# Side-chain replacements in a minibinder against a GntR-family regulator

The target is a transcriptional regulator of the GntR family, a widespread group of bacterial DNA-binding proteins. The sequence used here may cover just one domain.

Target sequence: MIHLDLTSGTPPFTQIKRQIIDQISRGQLPVGEKLPPIRTLAQELGLAVNTVARSYRALEDEGYVVTQGRAGTRVSARAVSKEVALAHHAKAYVAIAREAGASDDEALDAIRAFLKDMP

The site combines loops and helices. One target loop contributes L4 through T7, and another contributes G46, L47 and A48. That second loop links a helix carrying R39 and A42 through L45 to a helix carrying V49, N50, T51 and R54. Target P12, also helical, completes the site.

The binder is a helical miniprotein of 81 residues.

Starting sequence: SSEDELFLEVLKEFRDMFRKILAASSSGDDDDDEDLDSVDLIAKKLFKKAYKNAGSSLTKRAYRRAFEYFFGPEALEFLLQ

The predicted pose of the binder on its target:
């Protein structure tokens, strides 16, 4: 289920995408699960249709879902692959590093340190 | 602040507007991309009309923030033309 936080300052495009990715990574949306139709979700959330469509396209571009015409949009088998999982967590880390004010070098150095210390 | 309160009020009003537009247009097949674009264009035009009719700079700022919230910053060009 998608919930918008109107007070957060986070754009709804980003909120939709993040919540779907989180549900996929937690197993709440299993491979093959159908997402709501774009119009249905837009109506439920009270949003521009294009905002929901952009969220779904971004998810597809990033490997989380596939769209098959009238069959709709479904969670991709690739959504649980190592490539997609690494990309997801790397993007989340970069966002946290930027929010904390870390430079690119500081963010990379932190990862390198853990790679050396952890098996 | 009074701008933040007005912004949230404008958001709620326009969410209701989106729901009404979508309900009015949902009698047919939902797969048509041109149909989806038409819904958003109708909504954008109604936003722009409300923005232009706003009487105070506070209200205009609230509408601008709400427009950006719904359509993204790249759409502000449409509002400000």
């Amino acid at each position: 289920m998608i919930h918008l936080d109107l007070t957060s300052g986070t754009p709804p495009f980003t909120q939709i995408k993040r919540q779907i990715i989180d549900q996929i990574s937690r197993g709440q949306l299993p491979v093959g699960e159908k997402l709501p139709p774009i119009r249905t979700l837009a109506q439920e959330l009270g949003l521009a249709v294009n905002t929901v469509a952009r969220s779904y396209r971004a998810l597809e571009d990033e490997g989380y879902v596939v769209t098959q015409g009238r069959a709709g949009t479904r969670v991709s088998a690739r959504a649980v692959s190592k490539e997609v999982a690494l990309a997801h967590h790397a993007k989340a880390y970069v966002a946290i590093a930027r929010e904390a004010g870390a430079s690119d070098d500081e963010a990379l150095d932190a990862i390198r340190a853990f790679l050396k210390d952890m098996p | 602040s009074s701008e933040d309160e007005l912004f949230l009020e404008v958001l709620k009003e326009f969410r209701d507007m989106f729901r009404k537009i979508l309900a009015a247009s949902s009698s047919g097949d939902d797969d048509d991309d041109e149909d989806l674009d038409s819904v958003d264009l109708i909504a954008k035009k109604l936003f722009k009309k409300a923005y232009k009719n706003a009487g105070s700079s506070l209200t205009k700022r609230a509408y601008r923030r709400a427009f950006e919230y719904f359509f993204g910053p790249e759409a502000l060009e449409f509002l400000l033309q």

All structures and binding effects described here are computed, with none measured in an experiment. Each trial makes one or more replacements in the parent sequence, meaning the best design so far, and is compared with it. Replacements are always in the binder, and they carry forward only when predicted binding improves.

## Trial 1: L11->F

Binder L11, in helix 1, rests against target L6. With the larger phenylalanine, predicted binding is about the same. F11 still meets L6, while other contacts shift both ways: binder Y69 gains target L47, for example, and binder R15 loses its hydrogen bond to the target L45 backbone. These changes may offset one another.

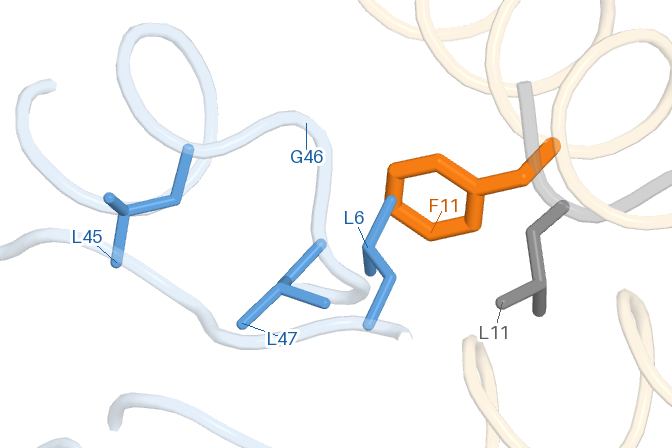
L11->F beside target L6, L45, G46 and L47, with the old side chain gray, the new one orange and target residues blue. The close-ups each come from a single predicted structure, whose polar contacts are dashed; the description keeps to bonds found in a majority of the models.

## Trial 2: D40->F

Binder D40, in helix 2, touches target A48 and V49 and hydrogen-bonds to the backbone of V49 and N50. Phenylalanine here is predicted to weaken binding, so D40 stays.

The variant cannot be placed reliably on the target, leaving its contacts unknown. However, V49 and N50 begin a target helix, where backbone NH groups typically lack partners. Aspartate probably caps that helix end, which a phenyl ring cannot do.

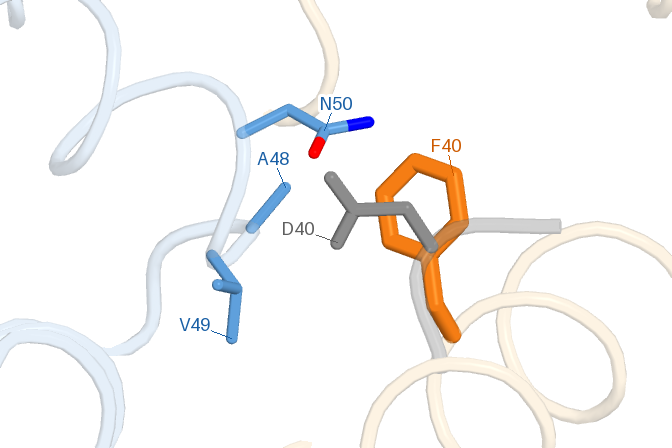
D40->F with target A48, V49 and N50.

## Trial 3: A23->I

In helix 1, binder A23 only grazes target Q43. Isoleucine leaves predicted binding essentially unchanged. It too makes just a glancing contact with Q43, so the added hydrophobic bulk apparently finds little to cover.

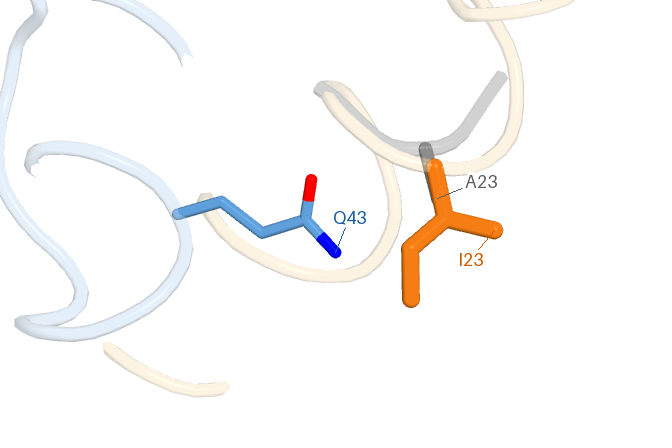
A23->I next to target Q43.

## Trial 4: D37->N

Binder D37 sits in helix 2 without a lasting contact to the target. With asparagine, predicted binding is stronger, and N37 enters the parent sequence.

N37 has no consistent target partner either, so contacts do not explain the gain. One possibility is that removing a negative charge eases repulsion within this very acidic stretch of the binder.

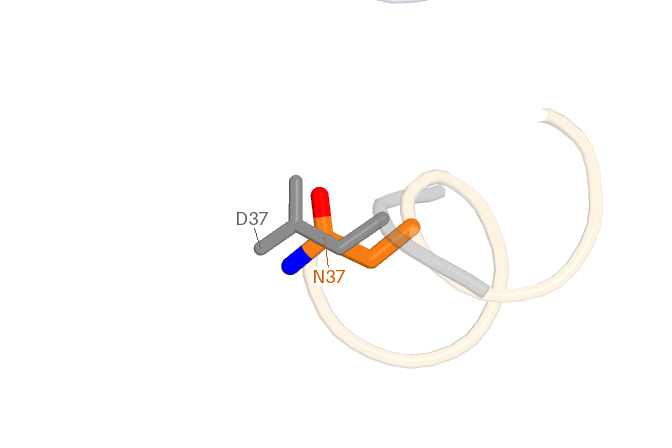
D37->N, with no target residue near enough to draw.

## Trial 5: D29->E

Binder D29 lies in a loop and does not engage the target steadily. Lengthening it to glutamate has no appreciable effect on predicted binding. E29 keeps the charge and remains unengaged, which probably accounts for the indifference.

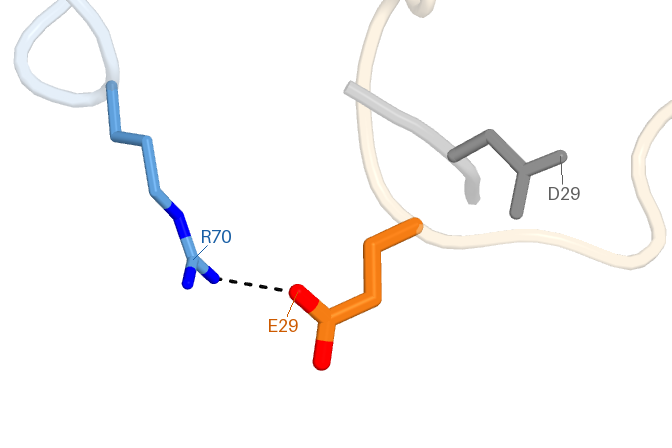
D29->E shown with target R70.

## Trial 6: D40->E

This replacement adds a methylene to binder D40, which lies against target A48 and V49 and bonds to the V49 and N50 backbone. Predicted binding is much weaker, and the replacement is dropped.

No dependable bound arrangement emerges. Since glutamate preserves the charge, the likely issue is geometry: the shorter aspartate seems to put its carboxylate just where the target backbone can use it.

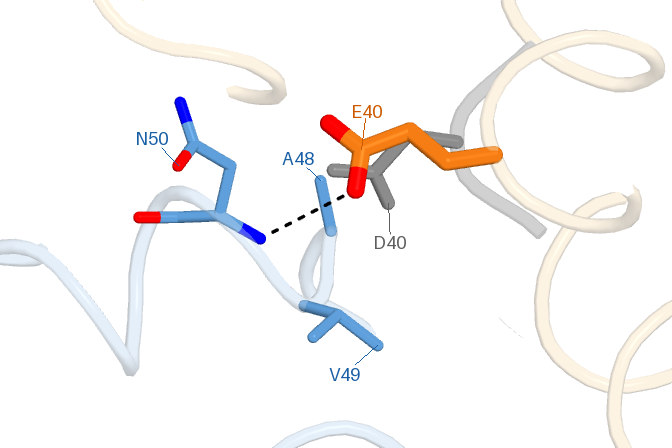
D40->E near target A48, V49 and N50.

## Trial 7: Y69->W

Binder Y69, in helix 3, contacts target L6 and P12. Tryptophan is expected to help greatly, and W69 joins the parent sequence.

The new ring keeps both contacts and also reaches target L47. These residues form a nonpolar patch, and the broader indole probably shields more of it from water than tyrosine does.

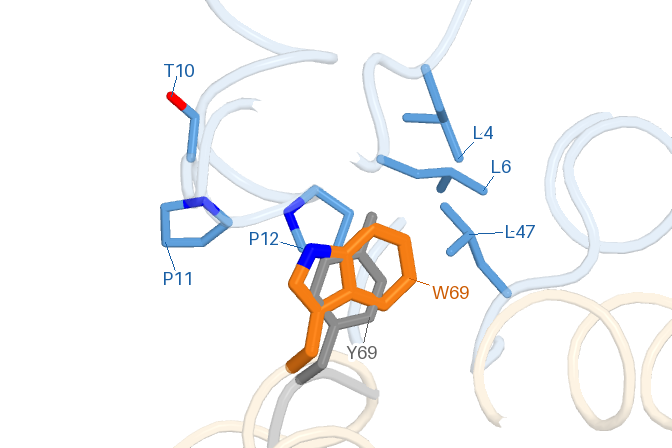
Y69->W among target L4, L6, T10, P11, P12 and L47.

## Trial 8: R19->E

From helix 1, binder R19 hydrogen-bonds to the backbone of target E44. Reversing its charge is expected to hurt binding, so arginine remains.

E19 leans on target Q43 instead, and among several shifts elsewhere, binder R15 loses its bond to the target L45 backbone. Those backbone groups lie at the end of a helix, where exposed carbonyls favor hydrogen-bond donors and positive charge. Glutamate offers neither, a likely reason for the loss.

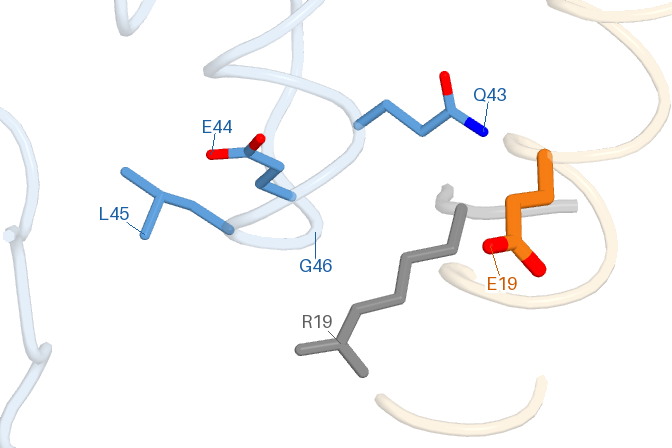
R19->E alongside target Q43, E44, L45 and G46.

## Trial 9: D35->H

Binder D35, in helix 2, brushes target R39. Histidine makes little difference to predicted binding and is not retained. H35 does hydrogen-bond to R39, as does the backbone of binder S25. The contacts alone do not explain the lack of benefit, though exposed hydrogen bonds often merely replace bonds to water.

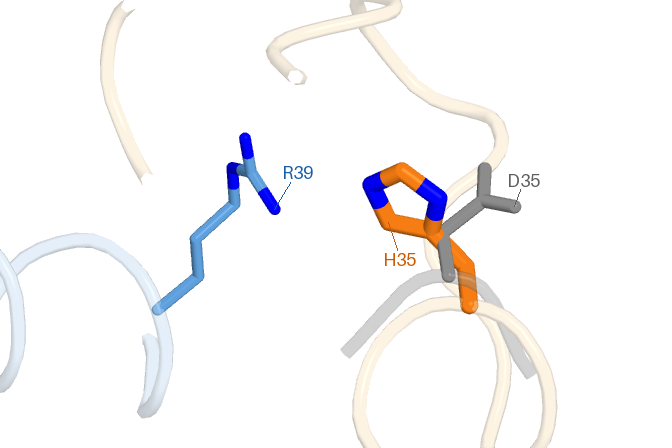
D35->H beside target R39.

## Trial 10: V10->I, W69->Y and P73->E

Binder V10 in helix 1 and P73 in helix 4 have no persistent target partners, while W69 touches target L6, P12 and L47. Together, the replacements are predicted to weaken binding sharply, and none is kept.

I10 and E73 remain unengaged, and Y69 gives up L47. The return to tyrosine is the likeliest cause, given trial 7, although the other replacements may contribute.

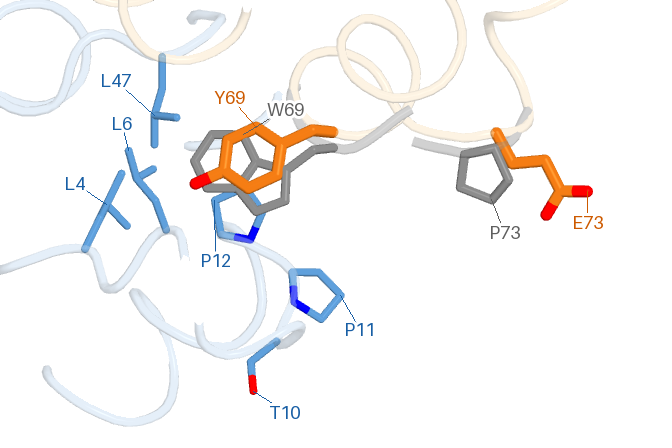
W69->Y and P73->E, with target residues including L6, P12 and L47.

## Trial 11: L11->I, W69->N and E74->Q

Binder L11 meets target L6, W69 covers the nonpolar patch, and E74 in helix 4 forms a salt bridge with target R54. Predicted binding is far weaker for this combination, leaving the parent sequence as it is.

The modelled complex is too uncertain to yield contacts. Losing the large ring and neutralizing the salt bridge are both plausible costs, but the three effects cannot be separated.

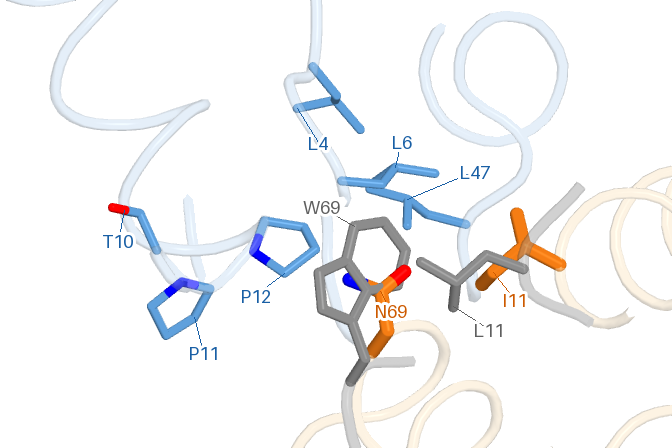
W69->N and L11->I, with target residues including L4, L6, P12 and L47.

## Trial 12: F18->M, L22->I and F70->V

In helix 1, binder F18 lies over target G46, L47 and A48, and L22 meets target A42 and Q43. In helix 3, F70 touches target L47 while its backbone hydrogen-bonds to target T51. The set is predicted to strengthen binding, and all three replacements pass into the parent sequence.

These positions keep their old partners. I22 adds contacts with target R39 and V49, plus a hydrogen bond from its backbone to R39. V70 adds contact with target A48, including a hydrogen bond between their backbones. Elsewhere, binder W69 reaches target L4 and R19 bonds to the target Q43 backbone, though R15 leaves target L6. Trimming the rings may let the binder settle closer, but no single replacement can take the credit.

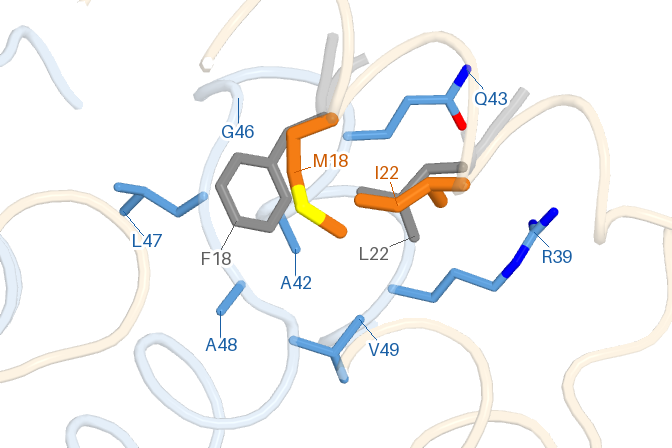
L22->I and F18->M, with target R39, A42, Q43 and G46 through V49.

## Trial 13: V70->M

Binder V70 contacts target L47 and A48, and its backbone bonds to A48 and T51. Predicted binding holds level with methionine, so valine stays. M70 keeps all of this except the backbone bond to A48, while binder V39 gains target V49. Either that bond is dispensable or the new packing compensates.

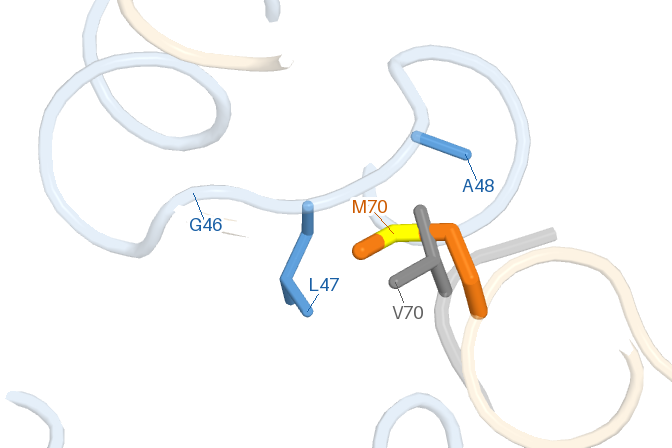
V70->M against target G46, L47 and A48.

## Trial 14: D40->Y

Tyrosine now replaces binder D40, the neighbor of target A48 that bonds to the V49 and N50 backbone. The change is expected to hurt severely and is discarded.

Y40 still touches A48 and V49 and bonds to the backbone of target L47 and V49, but the N50 bond is gone. Binder M18 also loses target L47 and A48, and R19 loses its bond to target Q43. The ring probably spoils the helix cap and pushes neighboring surfaces apart.

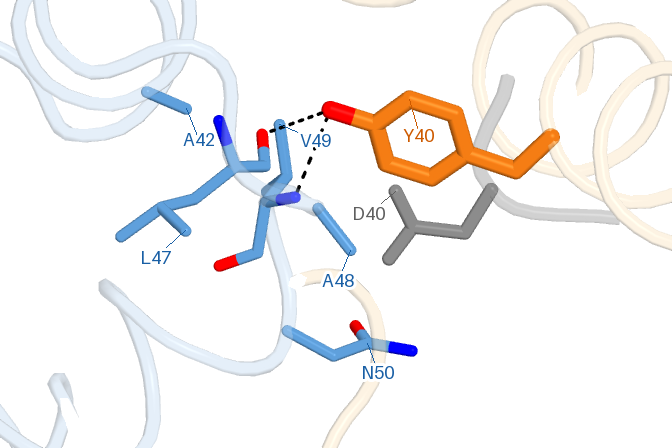
D40->Y amid target A42, L47, A48, V49 and N50.

## Trial 15: V70->P

Proline takes the place of binder V70, which sits against target L47 and A48 and bonds through its backbone to A48 and T51. Predicted binding becomes much weaker, and V70 is retained.

P70 keeps L47 and T51 but loses A48 entirely. Methionine loses the A48 hydrogen bond without penalty, so that bond alone is an unlikely explanation. Proline lacks a backbone NH and probably distorts helix 3, right beside W69.

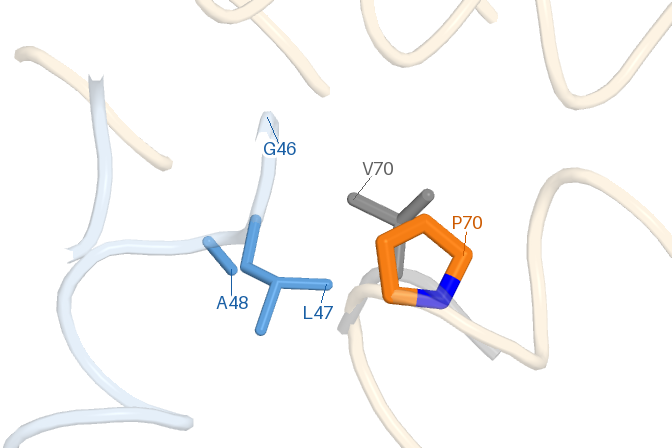
V70->P with target G46, L47 and A48.

## Trial 16: L11->V

Here binder L11, which contacts target L6, is shortened to valine. The effect on predicted binding is negligible, and leucine stays. V11 still reaches L6. Taken with the phenylalanine trial, this suggests that the position accepts hydrophobic side chains of several sizes.

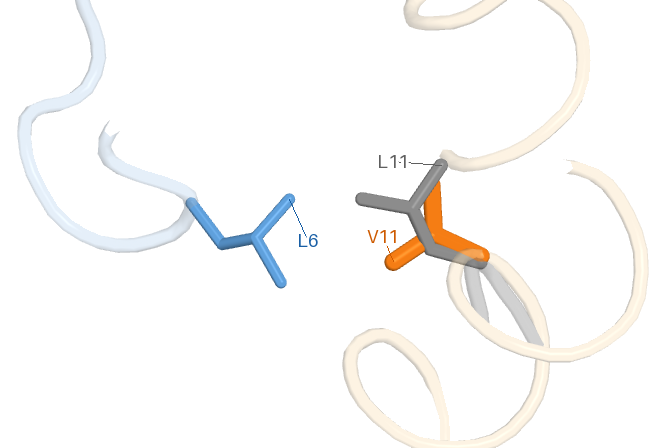
L11->V next to target L6.

## Trial 17: R15->H, R19->H and I22->T

All three positions lie in helix 1. Binder R15 bonds to the target backbone at L45, R19 does so at Q43 and E44, and both touch G46. Binder I22 contacts target R39, A42, Q43 and V49. The combination is predicted to weaken binding greatly and is set aside.

Neither histidine keeps those hydrogen bonds, T22 only skims R39 and Q43, and binder M18 loses the target loop from G46 to A48. Shorter reach and reduced hydrophobic packing may together loosen helix 1.

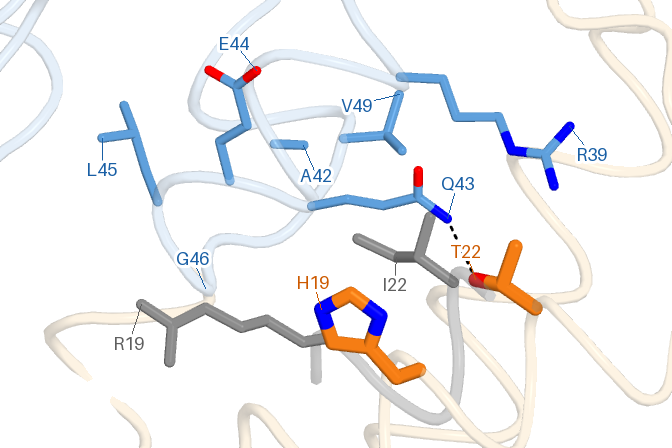
I22->T and R19->H, with target R39, A42 through G46, and V49.

## Trial 18: R15->Q, I22->S and A23->Q

Binder R15 bonds to the target L45 backbone, I22 sits among target R39, A42, Q43 and V49, and A23 lightly touches Q43. With these replacements predicted binding is weaker, so the parent sequence stands.

Q15 preserves the L45 bond, and Q23 remains marginal. S22 retains only Q43, while binder M18 loses target L47 and R19 loses its Q43 bond. The small, polar serine is a reasonable suspect, although no trial isolates it.

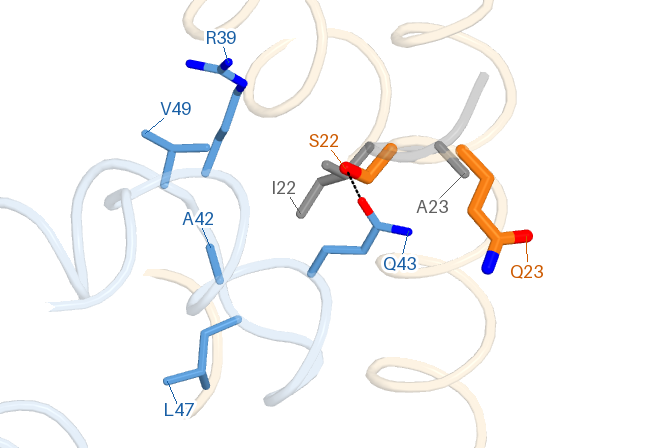
I22->S and A23->Q, with target R39, A42, Q43, L47 and V49.

## Trial 19: F71->Y

Binder F71, in helix 3, rests on target A48. Adding a hydroxyl to its ring is expected to hurt substantially, and phenylalanine is kept.

Y71 still touches A48, but binder M18 loses its contact with that residue and V70 loses its backbone bond to it. The hydroxyl may crowd this junction or become buried without a partner.

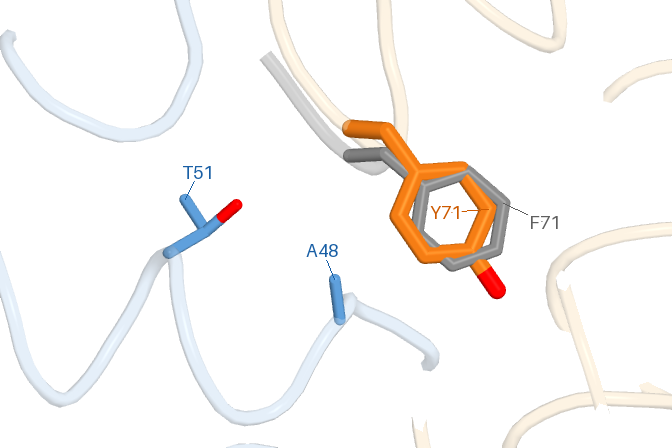
F71->Y near target A48 and T51.

## The resulting design

The best design is the one from trial 12, carrying F18->M, L22->I, D37->N, Y69->W and F70->V. Its predicted binding is far stronger than that of the starting design, and its interface is modelled with confidence.

Final sequence: SSEDELFLEVLKEFRDMMRKIIAASSSGDDDDDEDLNSVDLIAKKLFKKAYKNAGSSLTKRAYRRAFEWVFGPEALEFLLQ

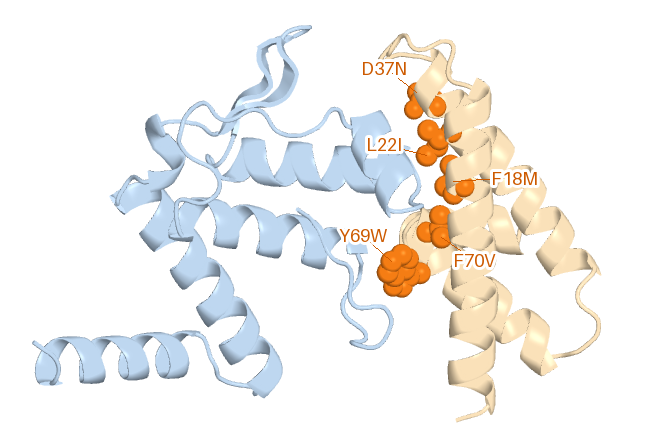
The whole final complex, with the target pale blue, the binder pale orange and side chains that differ from the start as orange spheres.

## What this target wants from a binder

The predictions favor a broad aromatic side chain over target L4, L6, P12 and L47, supplied by tryptophan at binder position 69. Binder L8 and L11 also cover target L6, with some freedom of size at 11. Around the target loop from G46 to A48, the favored arrangement is nonpolar: binder M18, valine or methionine at 70, and F71, with I22 against the adjoining helices. M18, I22 and V70 are supported as a set.

Among polar contacts, the predictions favor matching the target's helix ends. Aspartate at binder position 40 suits the backbone of target V49 and N50, while arginine at 19 suits that of Q43 and E44. The best design also keeps binder R15 bonded to target L45 and binder E74 paired with target R54, though neither is tested alone. Away from direct contact, asparagine is preferred to aspartate at binder position 37.

The predictions argue against longer or aromatic side chains at 40, a negative charge at 19, proline at 70 and tyrosine at 71. Combinations that shrink W69 or put a small polar residue at 22 are also expected to weaken binding.